# Reading an antibody interface with SarZ

Our target is SarZ, an HTH-type transcriptional regulator from Eubacteriales: MDYKELAEEYLMIRAQLLKVPASQQVTKLVKGELFVLNYLATHEKAVYPKDLSKEMVVSTARIAVILNQMEDKKWITRTADTEDNRQILVALTEEGHRVIEQQREKIIHAVVQMFEKLGPEDAAEFIRIQRKIVENR

We start from this antibody Fv: VH: QVQLVQSGAEVKKPGASVKVSCKASGYTFTYYPIHWVRQAPGQGLEWMGYIDPETGETKYNEKFKGKATMTSDTSASTAYMELSSLRSDDTAVYYCARRGFFSRALAYWGQGTTVTVSS VL: DIVMTQSPSTLSASVGDRVTITCKASQSVIRLLAWYQQKPGKAPKLLISDASILQSGVPSRFSGSGSGTEFTLTISSLQPDDFATYFCQQNIPGPRTFGQGTKLEIK

A model of the two together, with the target as the first chain:
Amino acid sequence: MDYKELAEEYLMIRAQLLKVPASQQVTKLVKGELFVLNYLATHEKAVYPKDLSKEMVVSTARIAVILNQMEDKKWITRTADTEDNRQILVALTEEGHRVIEQQREKIIHAVVQMFEKLGPEDAAEFIRIQRKIVENR
Amino acid sequence: QVQLVQSGAEVKKPGASVKVSCKASGYTFTYYPIHWVRQAPGQGLEWMGYIDPETGETKYNEKFKGKATMTSDTSASTAYMELSSLRSDDTAVYYCARRGFFSRALAYWGQGTTVTVSS
Amino acid sequence: DIVMTQSPSTLSASVGDRVTITCKASQSVIRLLAWYQQKPGKAPKLLISDASILQSGVPSRFSGSGSGTEFTLTISSLQPDDFATYFCQQNIPGPRTFGQGTKLEIK
């Protein structure tokens, strides 16, 4: 009814979500190295740094930092595109695949535990509301 | 909860066209490409291509370029595949499918649409 | 295109048997290999993704292994419900290809 009061409560709740294990695990997938690993594992086409910059909504400079760190860890490779020498193809290594496989299991487990505590009705309602927010953007 | 429900069986004569539909539910339709897979009688599976409902982008297996046209209607959460200039060797079951969250493996499948082309 | 070759084409086995089906790729697909089960008149069912990741609801008697160019699907103790045709599929970015299938017949 009073959207300002609801917004204040929402902001307070958001601050408390930092302590929730499921929220912590989900945050790993929406930014940083794990986002890149998962994107490379699931994207249908060849991936270029600009695709990551666009998808993650970050600067190309930020993407370069992330990719340097991941290449140092041997999680990805960067090679010249044989079709366009000006572009660099980003690809997942075997070690990168192994890393994302391990992390997926942890993330899903944490989210499932949260939904089990909510119960089926509240979990379904949570998803419905989240979807509505995304669709109205 | 994810479901892909396809249109019913079709019987066509050579030279005709057919449009198969695939209605998605239980997820946000624009988040995942819809793939199409063909299976001729007694044969294996052939990947035909995909459409990305978010962008309208398509990718076709070279074998089916000019034969298949993939489209989508985001307001109806439905993907379509049209086959043109039908021949008897287009007789097959046509499946739509969607990948899982964590891989490109096809985790969700429609029930299949049998298209029979006979004179 | 990456050619996927399955062996054997047909396999006869009894309930309780350990069954192994192999899939070879014409070039490395790393771990980007899926296994599907298909029963007559039904859509394929994803069993295993990424060479070894068992899908939800799939019995634990199914397992997958391999990387690079050689992969196996194993059923540790065959059940009557496992009578089906099995397909491998590579999913490297680009055109997907399936193996030709292995028909598992129960004696």

Binder residues carry HC or LC, for heavy or light chain, and unprefixed residues are the target's. Numbering is sequential along each chain. Every structure and outcome here comes from computation, and none is measured.

Picture the site in three parts. In the middle, a helix ends at A41 and T42 and runs into a loop bearing E44 and K45, which both antibody chains meet. A helical face carrying E94, H97, E101 and R104 lies mostly against LC. Near the target's C-terminus, R131 and V134 face CDR-H1. We compare each variant with the reference, the best design so far, beginning with the starting Fv.

## CDR-H3 and the light-chain loops

Let's begin with HC F101L, HC R104Y and LC I30R. This variant underperforms badly in silico. In the reference, HC F101 rests on L29, LC I30 rests on E94, and HC R104 hydrogen-bonds to the backbone of L40, A41 and H43. The variant has no reliable placement on the target, so we cannot trace the damage to any one mutation.

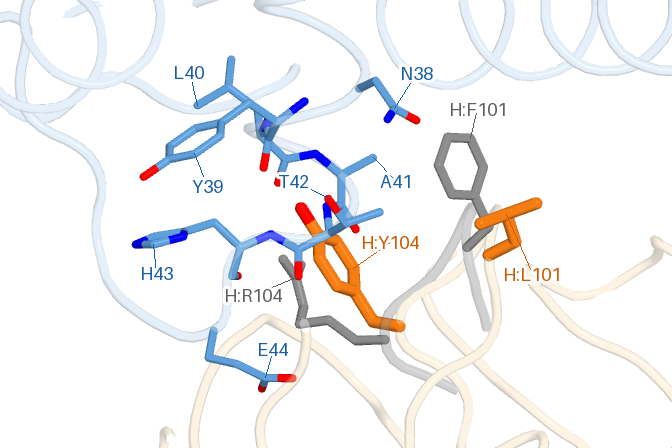
HC R104Y and HC F101L are laid onto the reference pose near target N38 to E44, with old side chains gray, new ones orange and target residues blue. Only one of the repeated predictions is pictured each time, with dashes for its possible hydrogen bonds; the text counts only contacts that most of the models share.

Now take HC Y31N, HC R104L and LC L32N. Predicted binding is stronger, and this becomes the reference. HC L104 gives up the arginine's backbone hydrogen bonds but still lies against T42 and E44. LC N32 hydrogen-bonds to H97, where leucine only packed, while HC N31 loses the tyrosine's contact with V134.

Nearby, LC R31 settles against H97, though close to the like-charged R98, LC I53 meets E101, and LC D50 loses its salt bridge to target R104. A polar partner for H97 may help, but the three mutations share the credit.

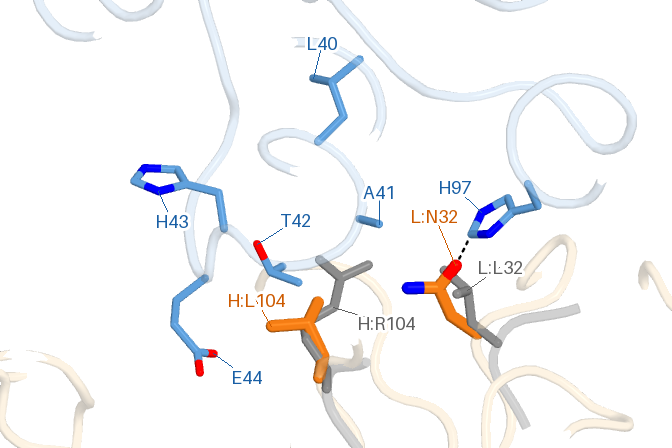
HC R104L and LC L32N appear with target L40 to E44 and H97.

With HC E57Y, HC F102E and LC I53R, predicted binding is far weaker. In the reference, HC E57 pairs with K45 and LC I53 touches E101. HC F102 lies against target R104 and I108, and its backbone hydrogen-bonds to that arginine. The new charges might look complementary to target R104 and E101, yet no dependable pose emerges. Perhaps they cannot replace the packing and the K45 salt bridge.

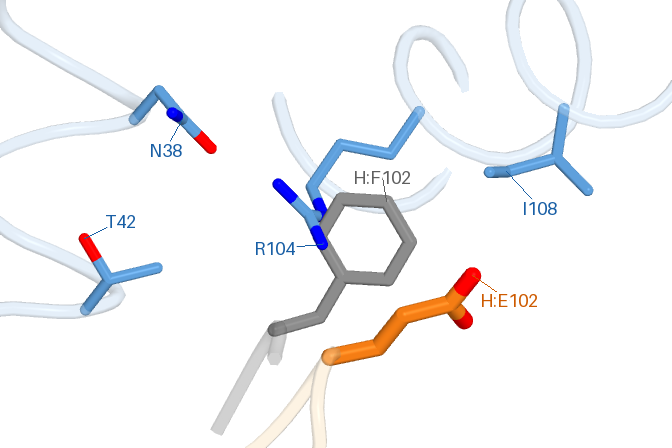
HC F102E is shown with target N38, T42, R104 and I108.

## Around E44 and the neighboring helical face

Next come HC H35Y, HC Y50H and HC S103T, which together underperform in silico. HC Y35 keeps a hydrogen bond to E44 and adds packing, but HC H50 only grazes the glutamate that tyrosine used to cover. HC 103 stays marginal near T42. Although LC P93 reaches E44, packing is lost between HC E57 and K45 and between HC R99 and T42, as is the LC N32 bond to H97. Reshaping the pocket around E44 seems to unsettle its surroundings.

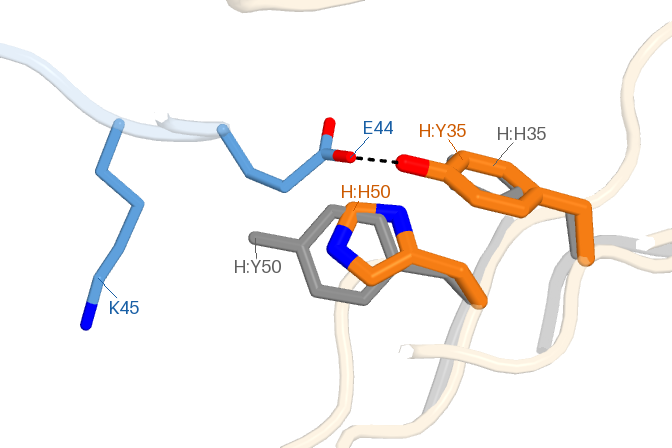
HC H35Y and HC Y50H are drawn beside target E44 and K45.

What about HC F102N with LC I53L? Predicted binding is much weaker, and there is no trustworthy pose to inspect. Leucine is a mild change opposite E101, whereas asparagine removes the ring that covers target R104 and I108. That makes HC F102N the likelier cause, though it is not tested alone.

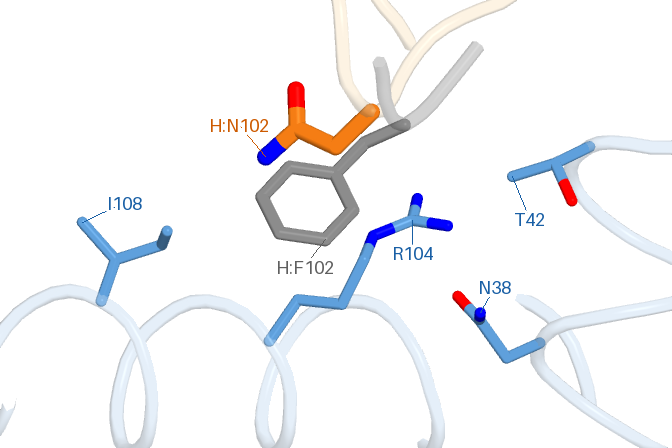
HC F102N appears among target N38, T42, R104 and I108.

The combination of HC H35Y, HC R99T and LC I30S underperforms by a wide margin in silico. The original residues hydrogen-bond to E44, hold T42 through packing and a bond to its backbone, and touch E94, respectively. Threonine and serine may be too short for those last two jobs, but the complex is too uncertain to tell.

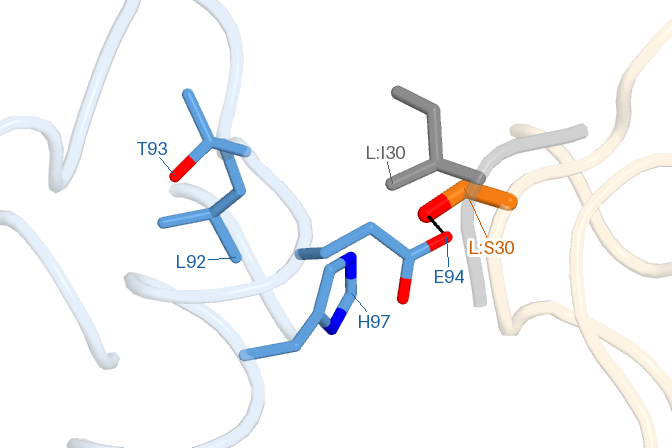
LC I30S is shown with target L92, T93, E94 and H97.

Pair LC I53N with LC P93H, and predicted binding weakens. LC N53 still lies against E101, as isoleucine did. LC H93, however, makes no lasting contact where proline leaned on K45. The compact, rigid proline may suit this turn of CDR-L3, although either mutation could contribute.

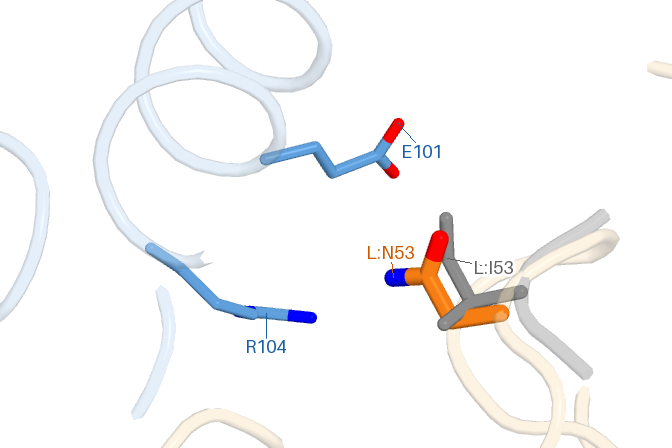
LC I53N is drawn with target E101 and R104.

Now consider HC R99K and HC F102L. The variant underperforms severely in silico and cannot be placed with confidence. Lysine keeps the charge and leucine stays hydrophobic, so those properties alone appear insufficient. The site may need arginine's hydrogen-bonding geometry at T42, a flat ring against target R104, or both.

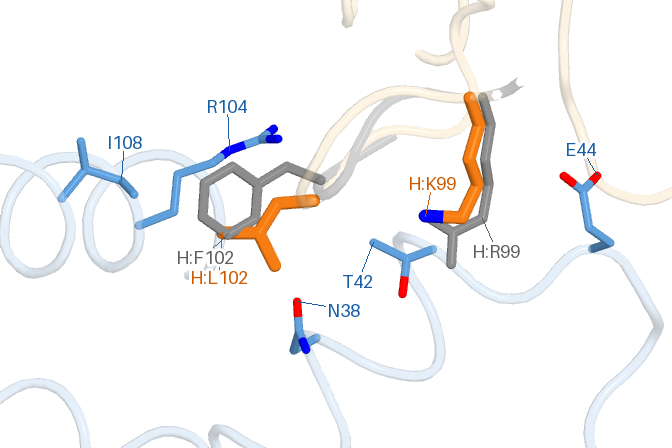
HC F102L and HC R99K appear with target N38, T42, E44, R104 and I108.

## CDR-H1 and the target's C-terminus

Here we have HC T28I and HC E54Q. This variant outperforms the reference in silico, and both mutations carry forward. HC T28 hydrogen-bonds to R131 in the starting design but has no stable contact in the reference. Isoleucine rests against R131 and V134, plausibly matching the valine and the arginine's hydrocarbon stretch. HC Q54 just brushes R137, where glutamate had no steady partner. The contacts point toward isoleucine without isolating its effect.

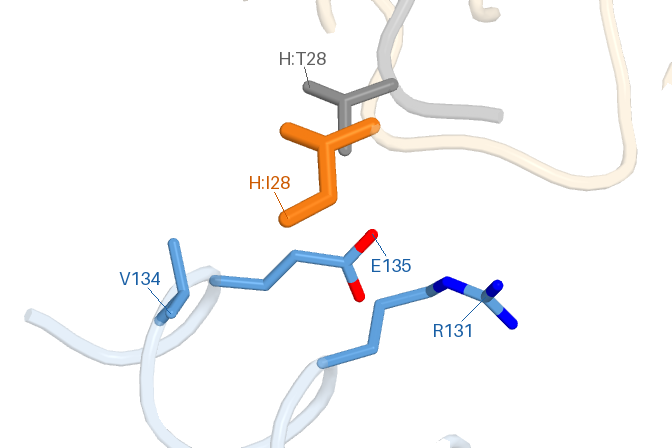
HC T28I is shown beside target R131, V134 and E135.

With HC N31L alone, predicted binding is stronger, and we update the reference. Asparagine had no persistent contact, and leucine only skims R137. The gain belongs to this mutation, but the contacts do little to explain it.

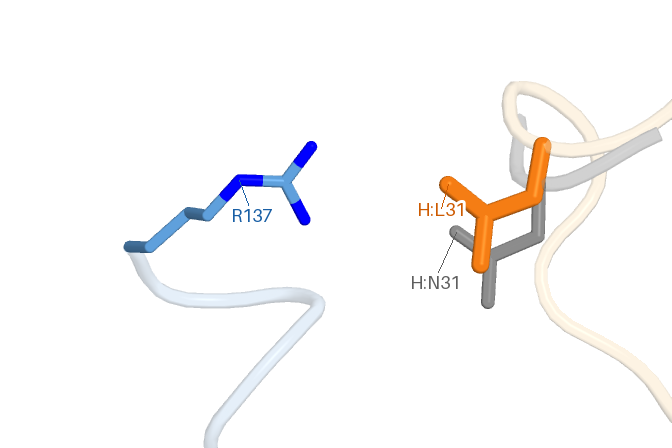
HC N31L is drawn with target R137.

## The E44 loop and H97

Another single mutation, HC Y50R, makes predicted binding far weaker. Tyrosine's packing against E44 gives way to a salt bridge, while HC L104 picks up H43 and LC I92 picks up E44. But HC H35 loses its hydrogen bond to E44, HC R99 its bond to the T42 backbone, and HC E57 its packing with K45. Since E44 already pairs with LC R96, another cation may disrupt more than it adds.

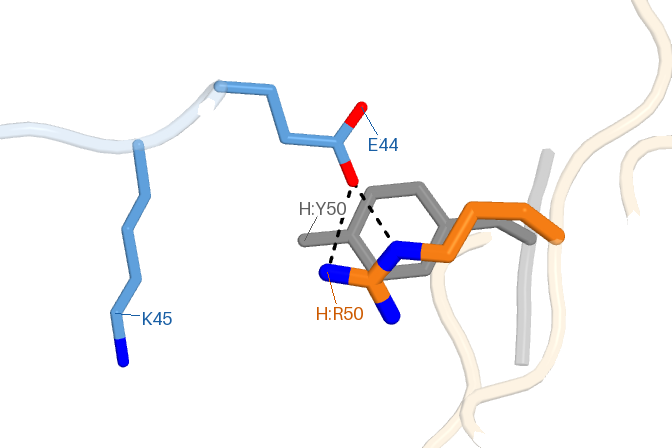
HC Y50R appears beside target E44 and K45.

HC L104H with LC N32L greatly underperforms in silico. Histidine spreads across A41 to E44, further than leucine did, and hydrogen-bonds to the backbone of A41 and H43. Meanwhile, LC L32 trades the hydrogen bond to H97 for packing. The HC H35 bond to E44 also goes, along with packing by HC E57 and HC R99. The local gains apparently fail to cover those losses.

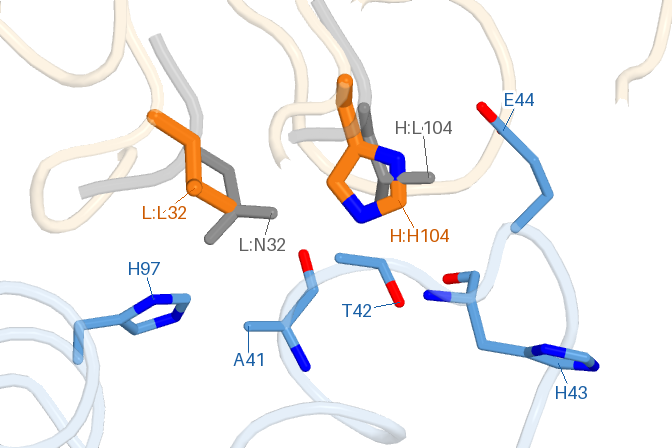
HC L104H and LC N32L are shown with target A41 to E44 and H97.

Take HC F101T, LC D50Y and LC P93V together. Predicted binding is much weaker. HC 101 hardly reaches T42 either way. LC Y50 removes a negative charge near E101, bonds to the T93 backbone and lies against H97, but LC R31 loses both H97 and its salt bridge to E101. LC V93 leaves K45 and merely grazes L89. E44 gains bonds from HC R99 and LC R96 while losing its backbone pairing with LC G94. Displacing established light-chain contacts may be the cost.

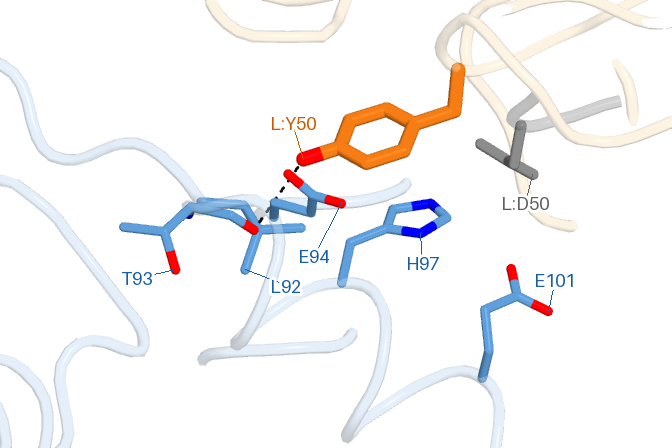
LC D50Y is drawn among target L92, T93, E94, H97 and E101.

## The edge of CDR-H1 and the CDR-H3 contact with T42

HC Y27Q, on its own, underperforms sharply in silico. The tyrosine only brushes R131 and E135, and glutamine holds no contact. Across the interface, LC G94 loses its backbone bond to E44. Such light direct contact hardly explains so large a drop, so the ring may instead support the shape of CDR-H1.

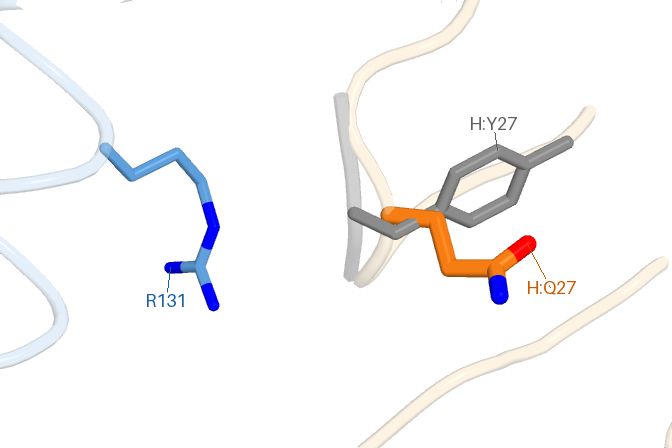
HC Y27Q appears with target R131.

For HC Y27H with HC L104F, predicted binding is far weaker. HC H27 skims R131 and E135 much as tyrosine did. HC F104 extends leucine's packing to A41 and H43, and HC R99 and LC P93 engage E44. However, HC Y50 leaves E44, and hydrogen bonds vanish between HC F102 and target R104 and between LC N32 and H97. The bulkier ring may shift the fit, or the loss of HC Y27 may matter again.

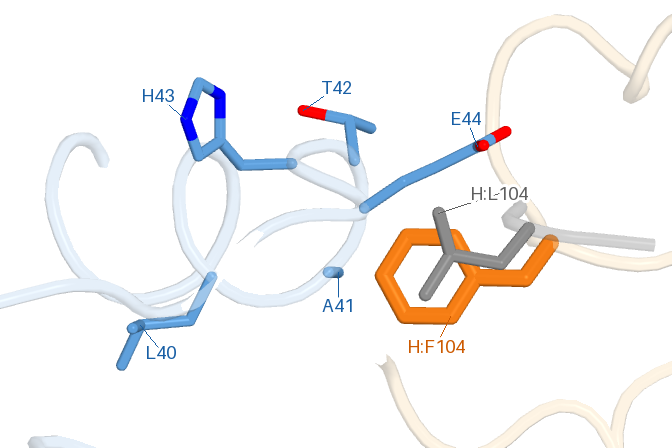
HC L104F is shown against target L40 to E44.

Combine HC R99Y, HC L104F and LC N32G, and the variant underperforms heavily in silico. These positions normally hold T42, E44 and H97, and no credible pose shows what replaces those contacts. Two new rings could crowd the T42 region, and glycine has no side chain to offer H97.

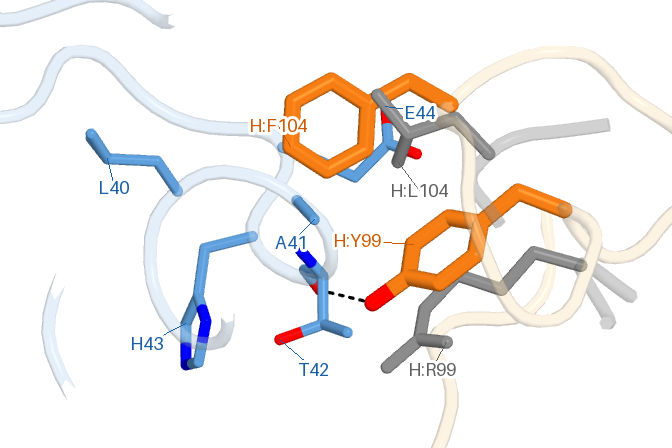
HC L104F and HC R99Y are drawn with target L40 to E44.

With HC L104R, LC I30L and LC R96K, predicted binding is about the same, so the reference stays. HC R104 regains its bonds to the backbone of L40, A41 and H43, LC L30 touches H97 as well as E94, and LC K96 preserves the E44 salt bridge. HC G26 bonds to R131 and HC F101 meets L29, but HC R99 and LC N32 lose their hydrogen bonds. Gains and losses seem to cancel.

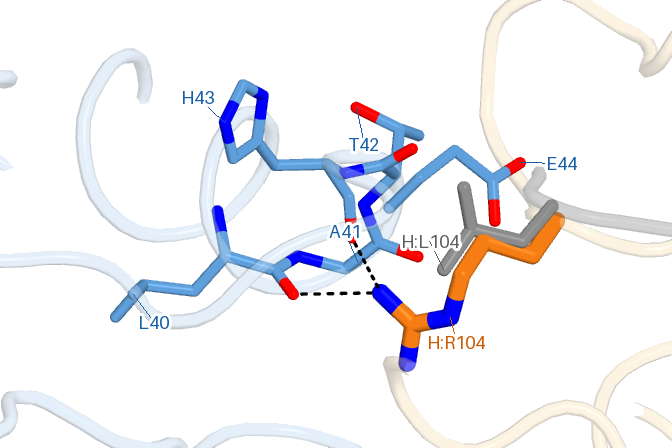
HC L104R appears beside target L40 to E44.

## The whole interface

The best design overall carries HC T28I, HC Y31L (by way of asparagine), HC E54Q, HC R104L and LC L32N. Its predicted binding is far stronger than the starting design's, and its interface is modelled with moderate confidence.

Here is its sequence: VH: QVQLVQSGAEVKKPGASVKVSCKASGYIFTLYPIHWVRQAPGQGLEWMGYIDPQTGETKYNEKFKGKATMTSDTSASTAYMELSSLRSDDTAVYYCARRGFFSLALAYWGQGTTVTVSS VL: DIVMTQSPSTLSASVGDRVTITCKASQSVIRNLAWYQQKPGKAPKLLISDASILQSGVPSRFSGSGSGTEFTLTISSLQPDDFATYFCQQNIPGPRTFGQGTKLEIK

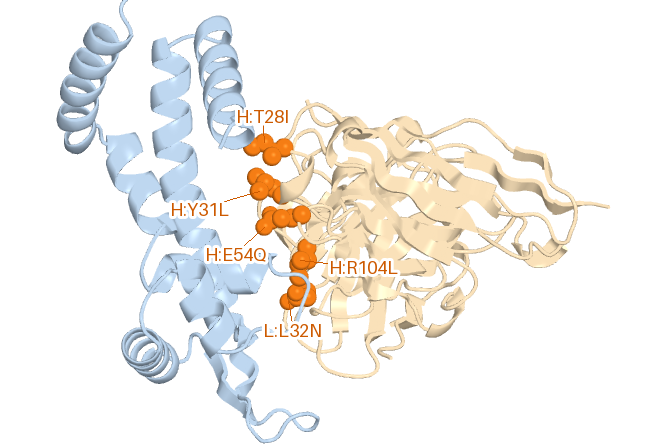
The whole final complex shows the target in pale blue and the binder in pale orange, with side chains that differ from the start as orange spheres.

So what does SarZ want from a binder? At the central loop, the predictions favor surrounding E44 with varied partners: packing from HC P33 and HC Y50, a hydrogen bond from HC H35, backbone pairing with LC G94, and a cation at LC 96, where lysine also appears workable. K45 takes the acidic HC E57 and the compact LC P93. T42 takes HC R99, with leucine or arginine alongside at HC 104.

On the helical face, the predictions favor an aromatic HC F102 against target R104, a positive LC R31 opposite E101, a hydrogen-bonding LC N32 at H97, and an aliphatic side chain at LC 30 near E94. Toward the C-terminus, they favor aliphatic residues at HC 28 and HC 31, with tyrosine kept at HC 27.

The clearest things to avoid are arginine at HC 50 and glutamine at HC 27, each tested alone. Predicted binding is also far weaker in every variant that replaces HC R99 or HC F102, or puts a ring at HC 104, though those mutations always come with others. Above all, the predictions favor keeping the network around T42 and E44 together, so weigh each new contact against those it displaces.